# Side-chain requirements of a minibinder against ribonuclease VapC

A protein surface that mixes exposed hydrocarbon with charge poses a double problem: a binder has to cover the nonpolar groups without stripping water from polar groups that it cannot partner. The site examined here, on the ribonuclease VapC from the Terrabacteria group, was of this kind. Its helices and loops presented phenylalanine, leucine and isoleucine side chains among aspartates, glutamates and arginines.

The target sequence was: MTVYYADTSAVVSAFVADEPQHSELRELLFGGDHRVLTSELTRIEWANVMTAAERTGRIPDACEFLDEFDALGRDAALGLIPFRPARVFRPAQRLVAENHPLRTLGALHLAVAMHETADLTGGEPITLVTRDERQADAAKANGLLVY

The starting design, a minibinder of 94 residues, was: MEKYIVIAELADGEEARELQEGFAEKYGAVAMYLVRNRVRGTLRALIYEAEGRAAKARKESYSSALERWEAFARELREKYTVVSLELFEVRRSR

Co-folded model of the target and the binder:
């Protein structure tokens, strides 16, 4: 059984039909029996994306889509990893320093994926799902499988 | 500017691929498969209207957006085993 960590780019692509890779990621994240994890950090990024999507007419109402994020976590469709700064800030700091041009949000996602999932995977590597090439490269350099 | 959202729960084992790939487009909708609900054994779908797609569908023989979305909901119930369905209008209070 494969455990995935999806960053915001992957979650949004799976949710919004006119995003790149939508059909593939929807099937992976929402259509199958794979275990999919993300960070509570994604909640905030989701709000930014959905608000922008409403502004451009891609979705009719950001508020309903914010409510659906809560439903995803509540129904266990996405495993929401609590965001714990004391556990991830120093690892994220090192990731930024060592993996240019990885930036803050990408480093935080990667730190969560690397350091907050071990109990869920039994120490096996987690597979990162992302559309962000910089995050994908940094994940590979740090020993994560990338979808 | 009357926009609609349908939230539907379909029985587990229903094939929702057609919903994503064409059925909703007939009615000017964008379909999204939200997730499989493993506790209830259902598949939850969020179907909504996006700018441009509604304009394309306005060439259909419907007198209003509400009529179109009611027809969508009716056909969805005919084609799938629907556990629940909510149709509601998105309203802007400005």
């Amino acid at each position: 059984m494969t455990v995935y960590y999806a960053d915001t780019s992957a979650v949004v692509s799976a949710f919004v039909a006119d995003e790149p890779q939508h059909s593939e990621l929807r099937e992976l994240l929402f259509g199958g029996d794979h275990r999919v994890l993300t960070s509570e950090l994604t909640r905030i990024e989701w709000a930014n994306v959905m608000t922008a999507a409403e502004r451009t007419g891609r979705i009719p109402d950001a508020c309903e889509f914010l409510d659906e994020f809560d439903a995803l976590g509540r129904d266990a469709a996405l495993g929401l990893i609590p965001f714990r700064p004391a556990r991830v800030f120093r690892p994220a700091q090192r990731l930024v320093a060592e993996n240019h041009p990885l930036r803050t949000l990408g480093a935080l996602h990667l730190a969560v994926a690397m350091h907050e999932t071990a109990d869920l995977t039994g120490g096996e590597p987690i597979t990162l799902v992302t559309r962000d090439e910089r995050q994908a490269d940094a994940a590979k350099a740090n020993g994560l499988l990338v979808y | 500017m009357e926009k609609y959202i349908v939230i539907a729960e379909l029985a587990d084992g229903e094939e929702a691929r057609e919903l994503q790939e064409g059925f909703a487009e007939k009615y000017g909708a964008v379909a999204m498969y939200l997730v499989r609900n493993r506790v209830r054994g259902t598949l939850r779908a969020l179907i909504y209207e996006a700018e441009g797609r509604a304009a394309k569908a306005r060439k259909e023989s419907y007198s209003s957006a509400l009529e179109r979305w009611e027809a969508f909901a009716r056909e969805l119930r005919e084609k799938y085993t629907v556990v629940s369905l909510e149709l509601f209008e998105v309203r802007r209070s400005r």

Each variant was made from the best design up to that point, the current lead, and compared with it. Nothing was measured: all structures were predicted, and every change in binding refers to a computed score for the modelled interface.

## The third strand and the preceding loop

The first variant carried V35Y in the binder's third strand, where valine had rested against target F30 and L72. It was predicted to bind far better and became the current lead. Tyrosine kept those contacts, reached target D75 and A77, and formed a hydrogen bond with D75. Nearby, binder R38 gained a backbone hydrogen bond with target D75 and touched A76, while binder V39 also met D75. Tyrosine probably suited the position because its ring could cover nonpolar surface while delivering a hydroxyl to the polar rim.

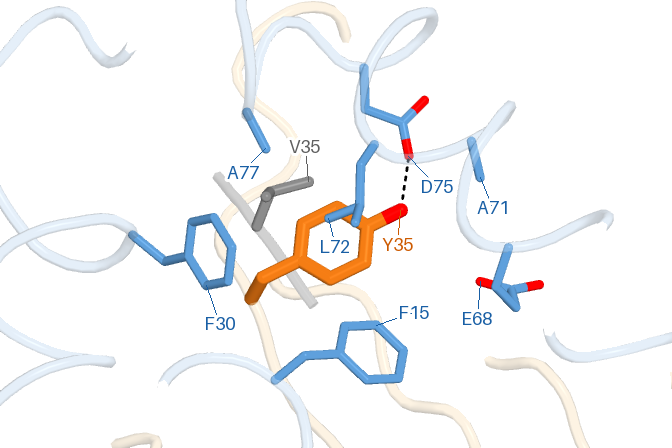
V35Y is shown with the old side chain in gray, the new one in orange and target residues, including F30, L72 and D75, in blue. Each close-up shows one of several predicted models, with close polar atoms joined by dashes; only those that persist from model to model count as bonds in the text.

Next came Y33V/L43Y. In the current lead, binder loop residue Y33 lay against target F15 and F65, whereas L43, in the binder's fourth strand, made no consistent contact. The pair gave a predicted gain, and both mutations were carried forward. V33 touched only target F15, and Y43 still had no steady partner. Relief of crowding at position 33 was a plausible cause, although the two effects were not separated.

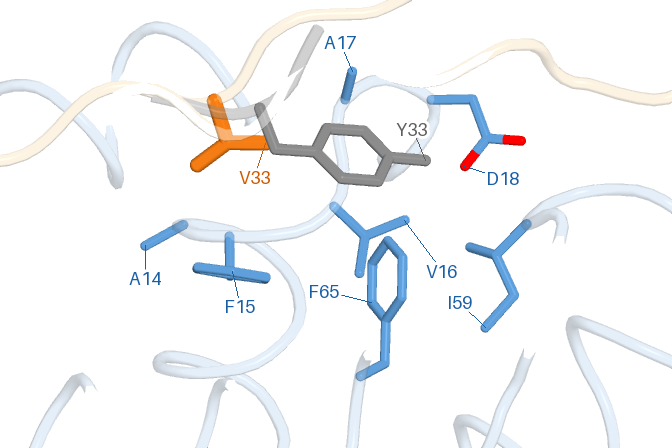
Y33V is shown with target F15, V16, A17 and F65.

The reversion Y35V removed the ring that spanned target F30, L72, D75 and A77. This variant was inferior by the score, so tyrosine stayed. Valine contacted target F15, F30 and L72 but no longer reached D75 or A77. A new hydrogen bond from binder Q20 to target R26 apparently did not make up the difference.

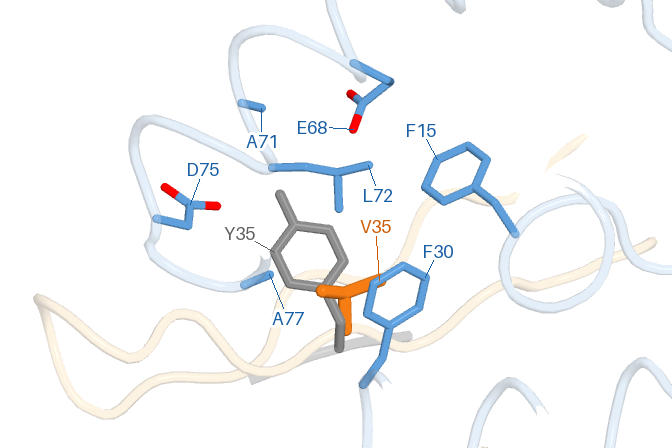
Y35V is shown among target F15, F30, L72 and D75.

V33W placed tryptophan where the binder's valine had touched target F15. The variant was predicted to bind more weakly and was set aside. The indole met both F15 and F65 of the target, as the earlier tyrosine had. Wider hydrophobic contact was thus no advantage, perhaps because the loop accommodated a bulky group only at some cost.

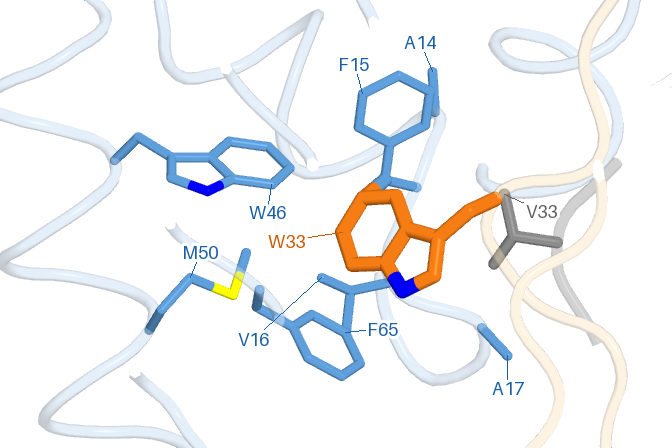
V33W is shown with target F15, W46, M50 and F65.

## The edge around target P60

K3A/Y48A shortened two binder side chains: K3, which had touched target P60, and Y48, which had covered target I59, P60 and F65 from the fourth strand. The predicted loss was large, and the pair was dropped. The binder could not be placed reliably on the target, so no new contacts could be assigned. Loss of aromatic cover may have contributed, but this variant alone could not apportion the effect.

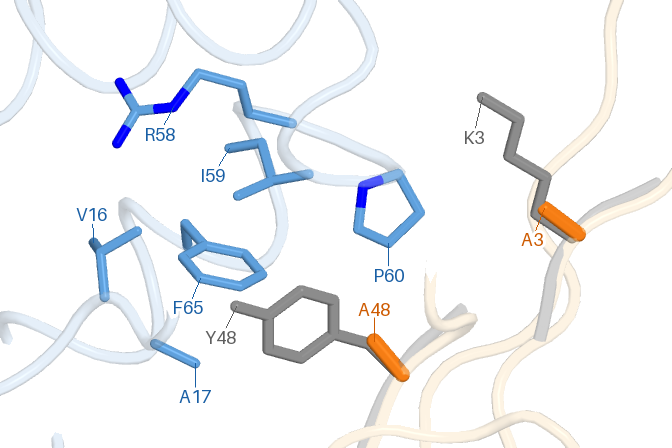
K3A/Y48A is laid onto the earlier design's pose, beside target I59, P60 and F65.

K3R changed only the lysine beside target P60 and preserved its charge. Predicted binding was essentially unchanged, and the current lead kept lysine. Arginine still touched P60 and added a hydrogen bond to the backbone of target G57. Such peripheral bonds compete with water, which may explain why this one brought no evident benefit.

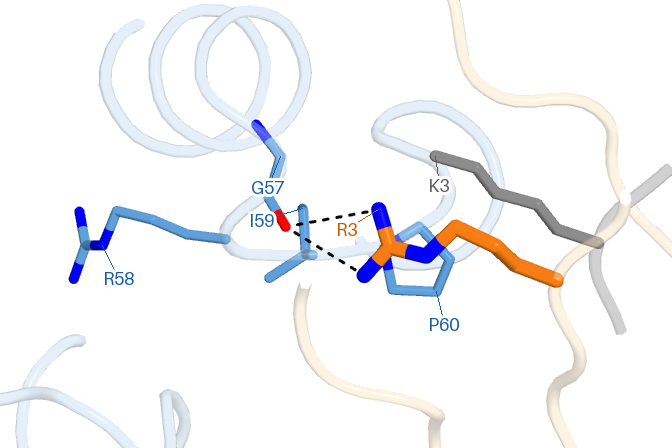
K3R is shown beside target G57, R58, I59 and P60.

## The surface between target F15 and D75

Y35R substituted arginine for the binder tyrosine that lay across target F30, L72 and A77 and hydrogen-bonded to D75. The variant was predicted to bind far worse and was rejected. Arginine formed salt bridges with target E68 and D75 and retained L72, but lost F30 and A77. Complementary charge on a flexible chain seemed a poor substitute for an aromatic ring on this partly nonpolar surface.

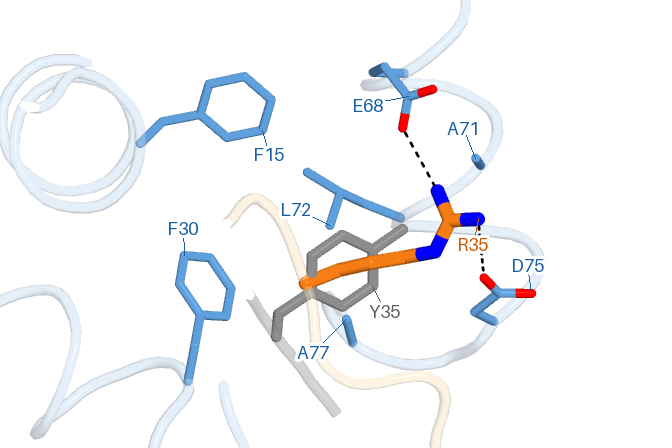
Y35R is shown with target F30, E68, L72 and D75.

V33G removed the binder side chain that had leaned on target F15. The result was superior by the score and became the current lead. Glycine formed a backbone-to-backbone hydrogen bond with F15, suggesting that the lack of a side chain let the main chains approach each other. In the binder's first helix, Q20 gained a hydrogen bond to target H22, and binder R17 formed a salt bridge with target E27 while nearing the like-charged R26. Binder E51 lost contact with target G57, so the adjustment extended beyond the mutated loop.

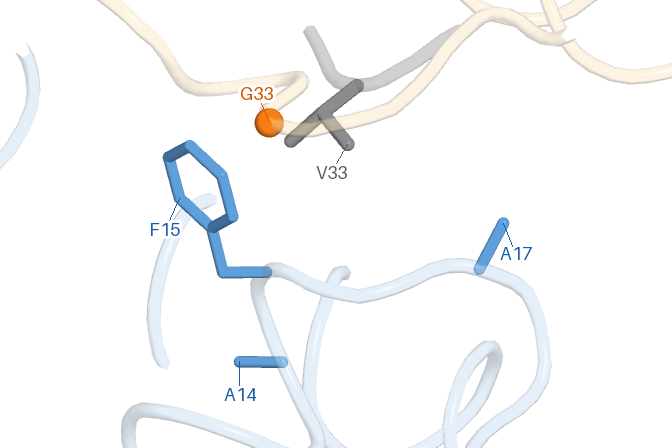
V33G is shown next to target A14, F15 and A17.

G33I then introduced a branched side chain where glycine had bonded to the backbone of target F15. A large predicted loss followed, and glycine was retained. Isoleucine touched F15, but the backbone bond disappeared, as did the links from binder R17 and Q20 to target E27 and H22. This supported the inference that close approach mattered more here than side-chain burial.

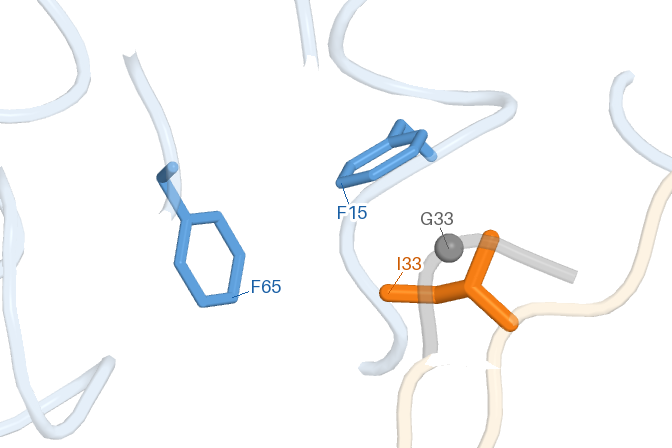
G33I is shown with target F15 and F65.

I7H/Y35F altered binder I7, a first-strand residue that had only grazed target E64 and E68, and removed the hydroxyl from binder Y35, the hydrogen-bond partner of target D75. The variant was far inferior by the score, and neither mutation was kept. H7 formed a hydrogen bond with target E64, while F35 contacted target A14, F15, F30, L72 and A77 but not D75. The missing hydroxyl was a reasonable explanation, though a cost from the histidine could not be excluded.

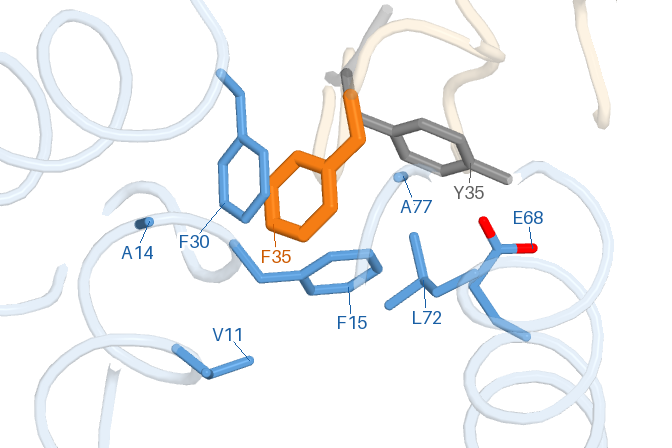
The Y35F mutation is shown among target A14, F15, F30, L72 and A77.

## The sheet face and the adjoining target loops

L46I exchanged one isomer for another in the binder's fourth strand, where leucine had contacted target F65 and E68. The variant scored about the same, and leucine remained. Isoleucine kept both partners, and binder Y48 gained some contact with target R58. Either aliphatic shape appeared adequate at this position.

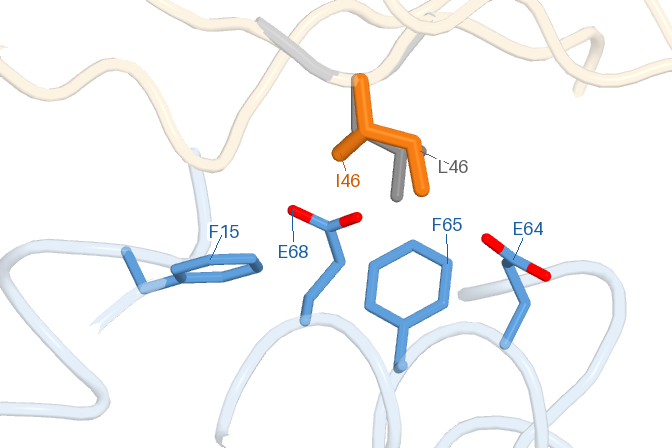
L46I is shown with target F15, E64, F65 and E68.

Y35I put an aliphatic group in place of the binder ring that extended from target F30 and L72 to D75 and A77. It was predicted to bind worse and was not adopted. Isoleucine contacted target F15, R26, F30 and L72, and binder R36 gained a salt bridge with target D33, although that between binder R17 and target E27 was lost. Like valine, isoleucine probably lacked the reach and the polar tip to engage D75.

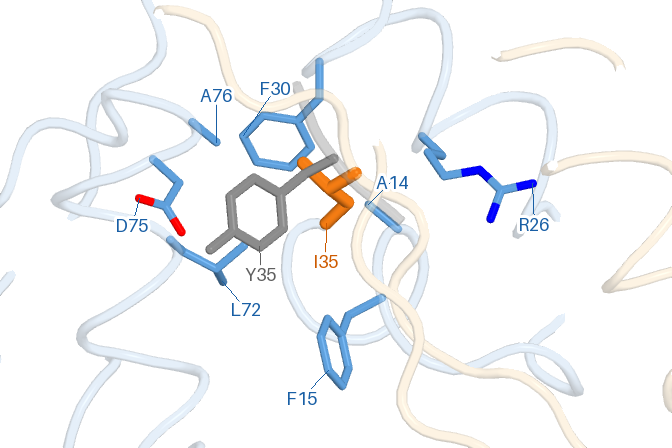
Y35I is shown with target F15, R26, F30, L72 and D75.

Y48A was next made alone. In the current lead, this binder tyrosine covered target I59, P60 and F65 and hydrogen-bonded to the backbone of R58. The mutation brought a predicted loss and was discarded. Of those partners, alanine retained only P60, presumably leaving nonpolar surface uncovered. The loss was milder than with K3A/Y48A, but the variants came from different leads, so the difference could not be assigned to K3A.

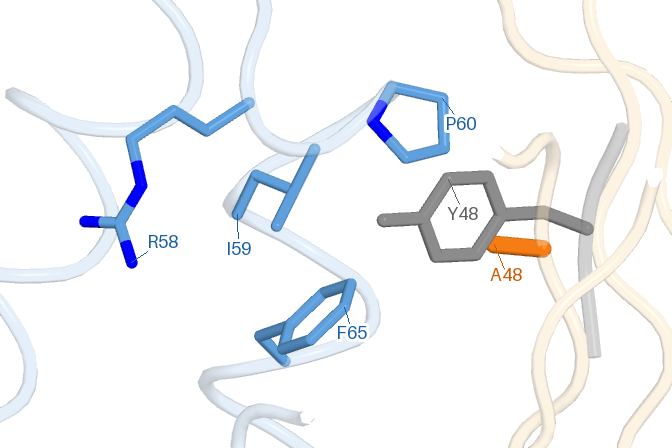
Y48A is shown beside target R58, I59, P60 and F65.

Y48D replaced the same ring, with its contacts to target R58, I59, P60 and F65, by a short acidic side chain. This variant was predicted to bind far more weakly, and tyrosine again stayed. Aspartate, like alanine, touched only P60. The heavier penalty may have reflected the cost of bringing an unpaired charge against nonpolar surface. Binder R36 also lost its backbone hydrogen bond with target F30.

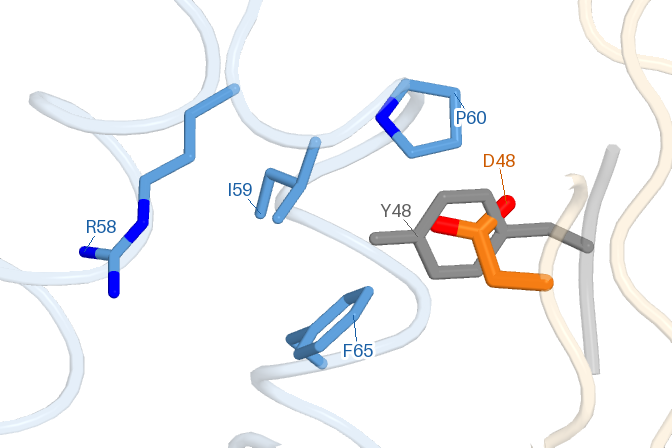
Y48D is shown beside target R58, I59, P60 and F65.

Y35L placed leucine where the binder's tyrosine had met target F30, L72, D75 and A77. The predicted loss was large, leaving the current lead unchanged. Leucine contacted target F15, R26, F30 and L72 and, like the other nonpolar replacements, missed D75. These were the same partners that isoleucine had found, so the contacts did not explain why leucine fared worse.

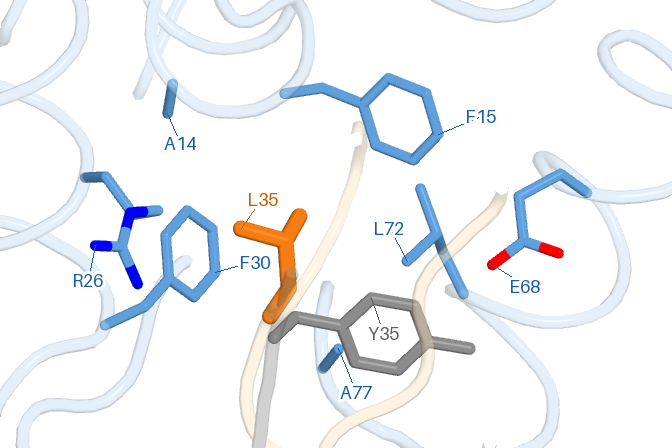
Y35L is shown among target F15, R26, F30, L72 and A77.

## The polar flanks

Q20A truncated a glutamine in the binder's first helix that had hydrogen-bonded to target H22 and R26. The variant was inferior by the score and was not carried forward. Alanine made only marginal contact with R26, and binder M32 no longer touched target A17. Glutamine's length and amide group probably helped secure the helix against this polar part of the site.

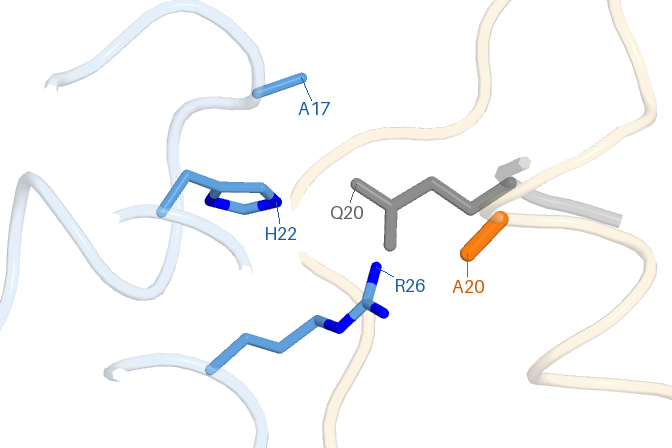
Q20A is shown with target A17, H22 and R26.

E9V/E60L made two binder glutamates hydrophobic. E9, in the first strand, had lain near the like-charged target D75, and E60, in the binder's second helix, had no persistent target contact. The variant was predicted to bind far worse and was rejected. No reliable arrangement of the complex emerged, so contacts offered no explanation. Removing a repulsion might have been expected to help, but either mutation could have disturbed the binder's own structure.

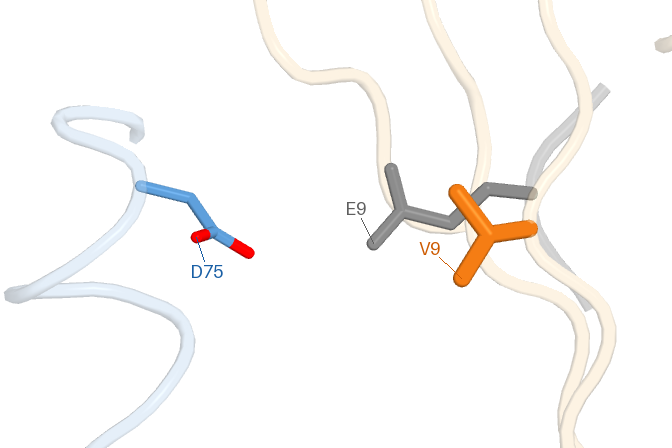
E9V is shown near target D75, with the variant laid onto the earlier design's pose.

## The interface as a whole

The best design was the lead established by V33G. It differed from the start by Y33G/V35Y/L43Y and was predicted to bind far more tightly, with a confidently modelled interface.

Its sequence was: MEKYIVIAELADGEEARELQEGFAEKYGAVAMGLYRNRVRGTYRALIYEAEGRAAKARKESYSSALERWEAFARELREKYTVVSLELFEVRRSR

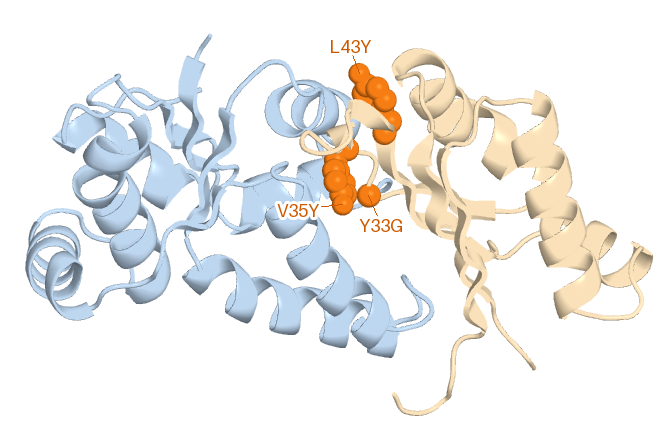
The final complex is shown with the target in pale blue, the binder in pale orange and the side chains that differ from the start as orange spheres.

The predictions favored tyrosine at binder positions 35 and 48, each combining nonpolar cover with a hydrogen bond. Y35 lay over target F30 and L72 and bonded to D75, while Y48 covered target I59, P60 and F65 and bonded to the backbone of R58. They also favored glycine at binder position 33, whose backbone paired with target F15, and glutamine over alanine at position 20, facing target H22 and R26. Binder position 46 accepted leucine or isoleucine, and position 3 lysine or arginine. Binder Y43 was carried along without evidence of a contribution of its own.

The choices to avoid, by the score, were bulk at position 33, aliphatic residues or arginine at 35, and a small or, especially, acidic side chain at 48. Added salt bridges and broader hydrophobic contact did not in themselves improve predicted binding. The modelled site favored a binder that laid aromatic rings over its nonpolar patches, met the polar groups at their edges, and left room for the two backbones to meet.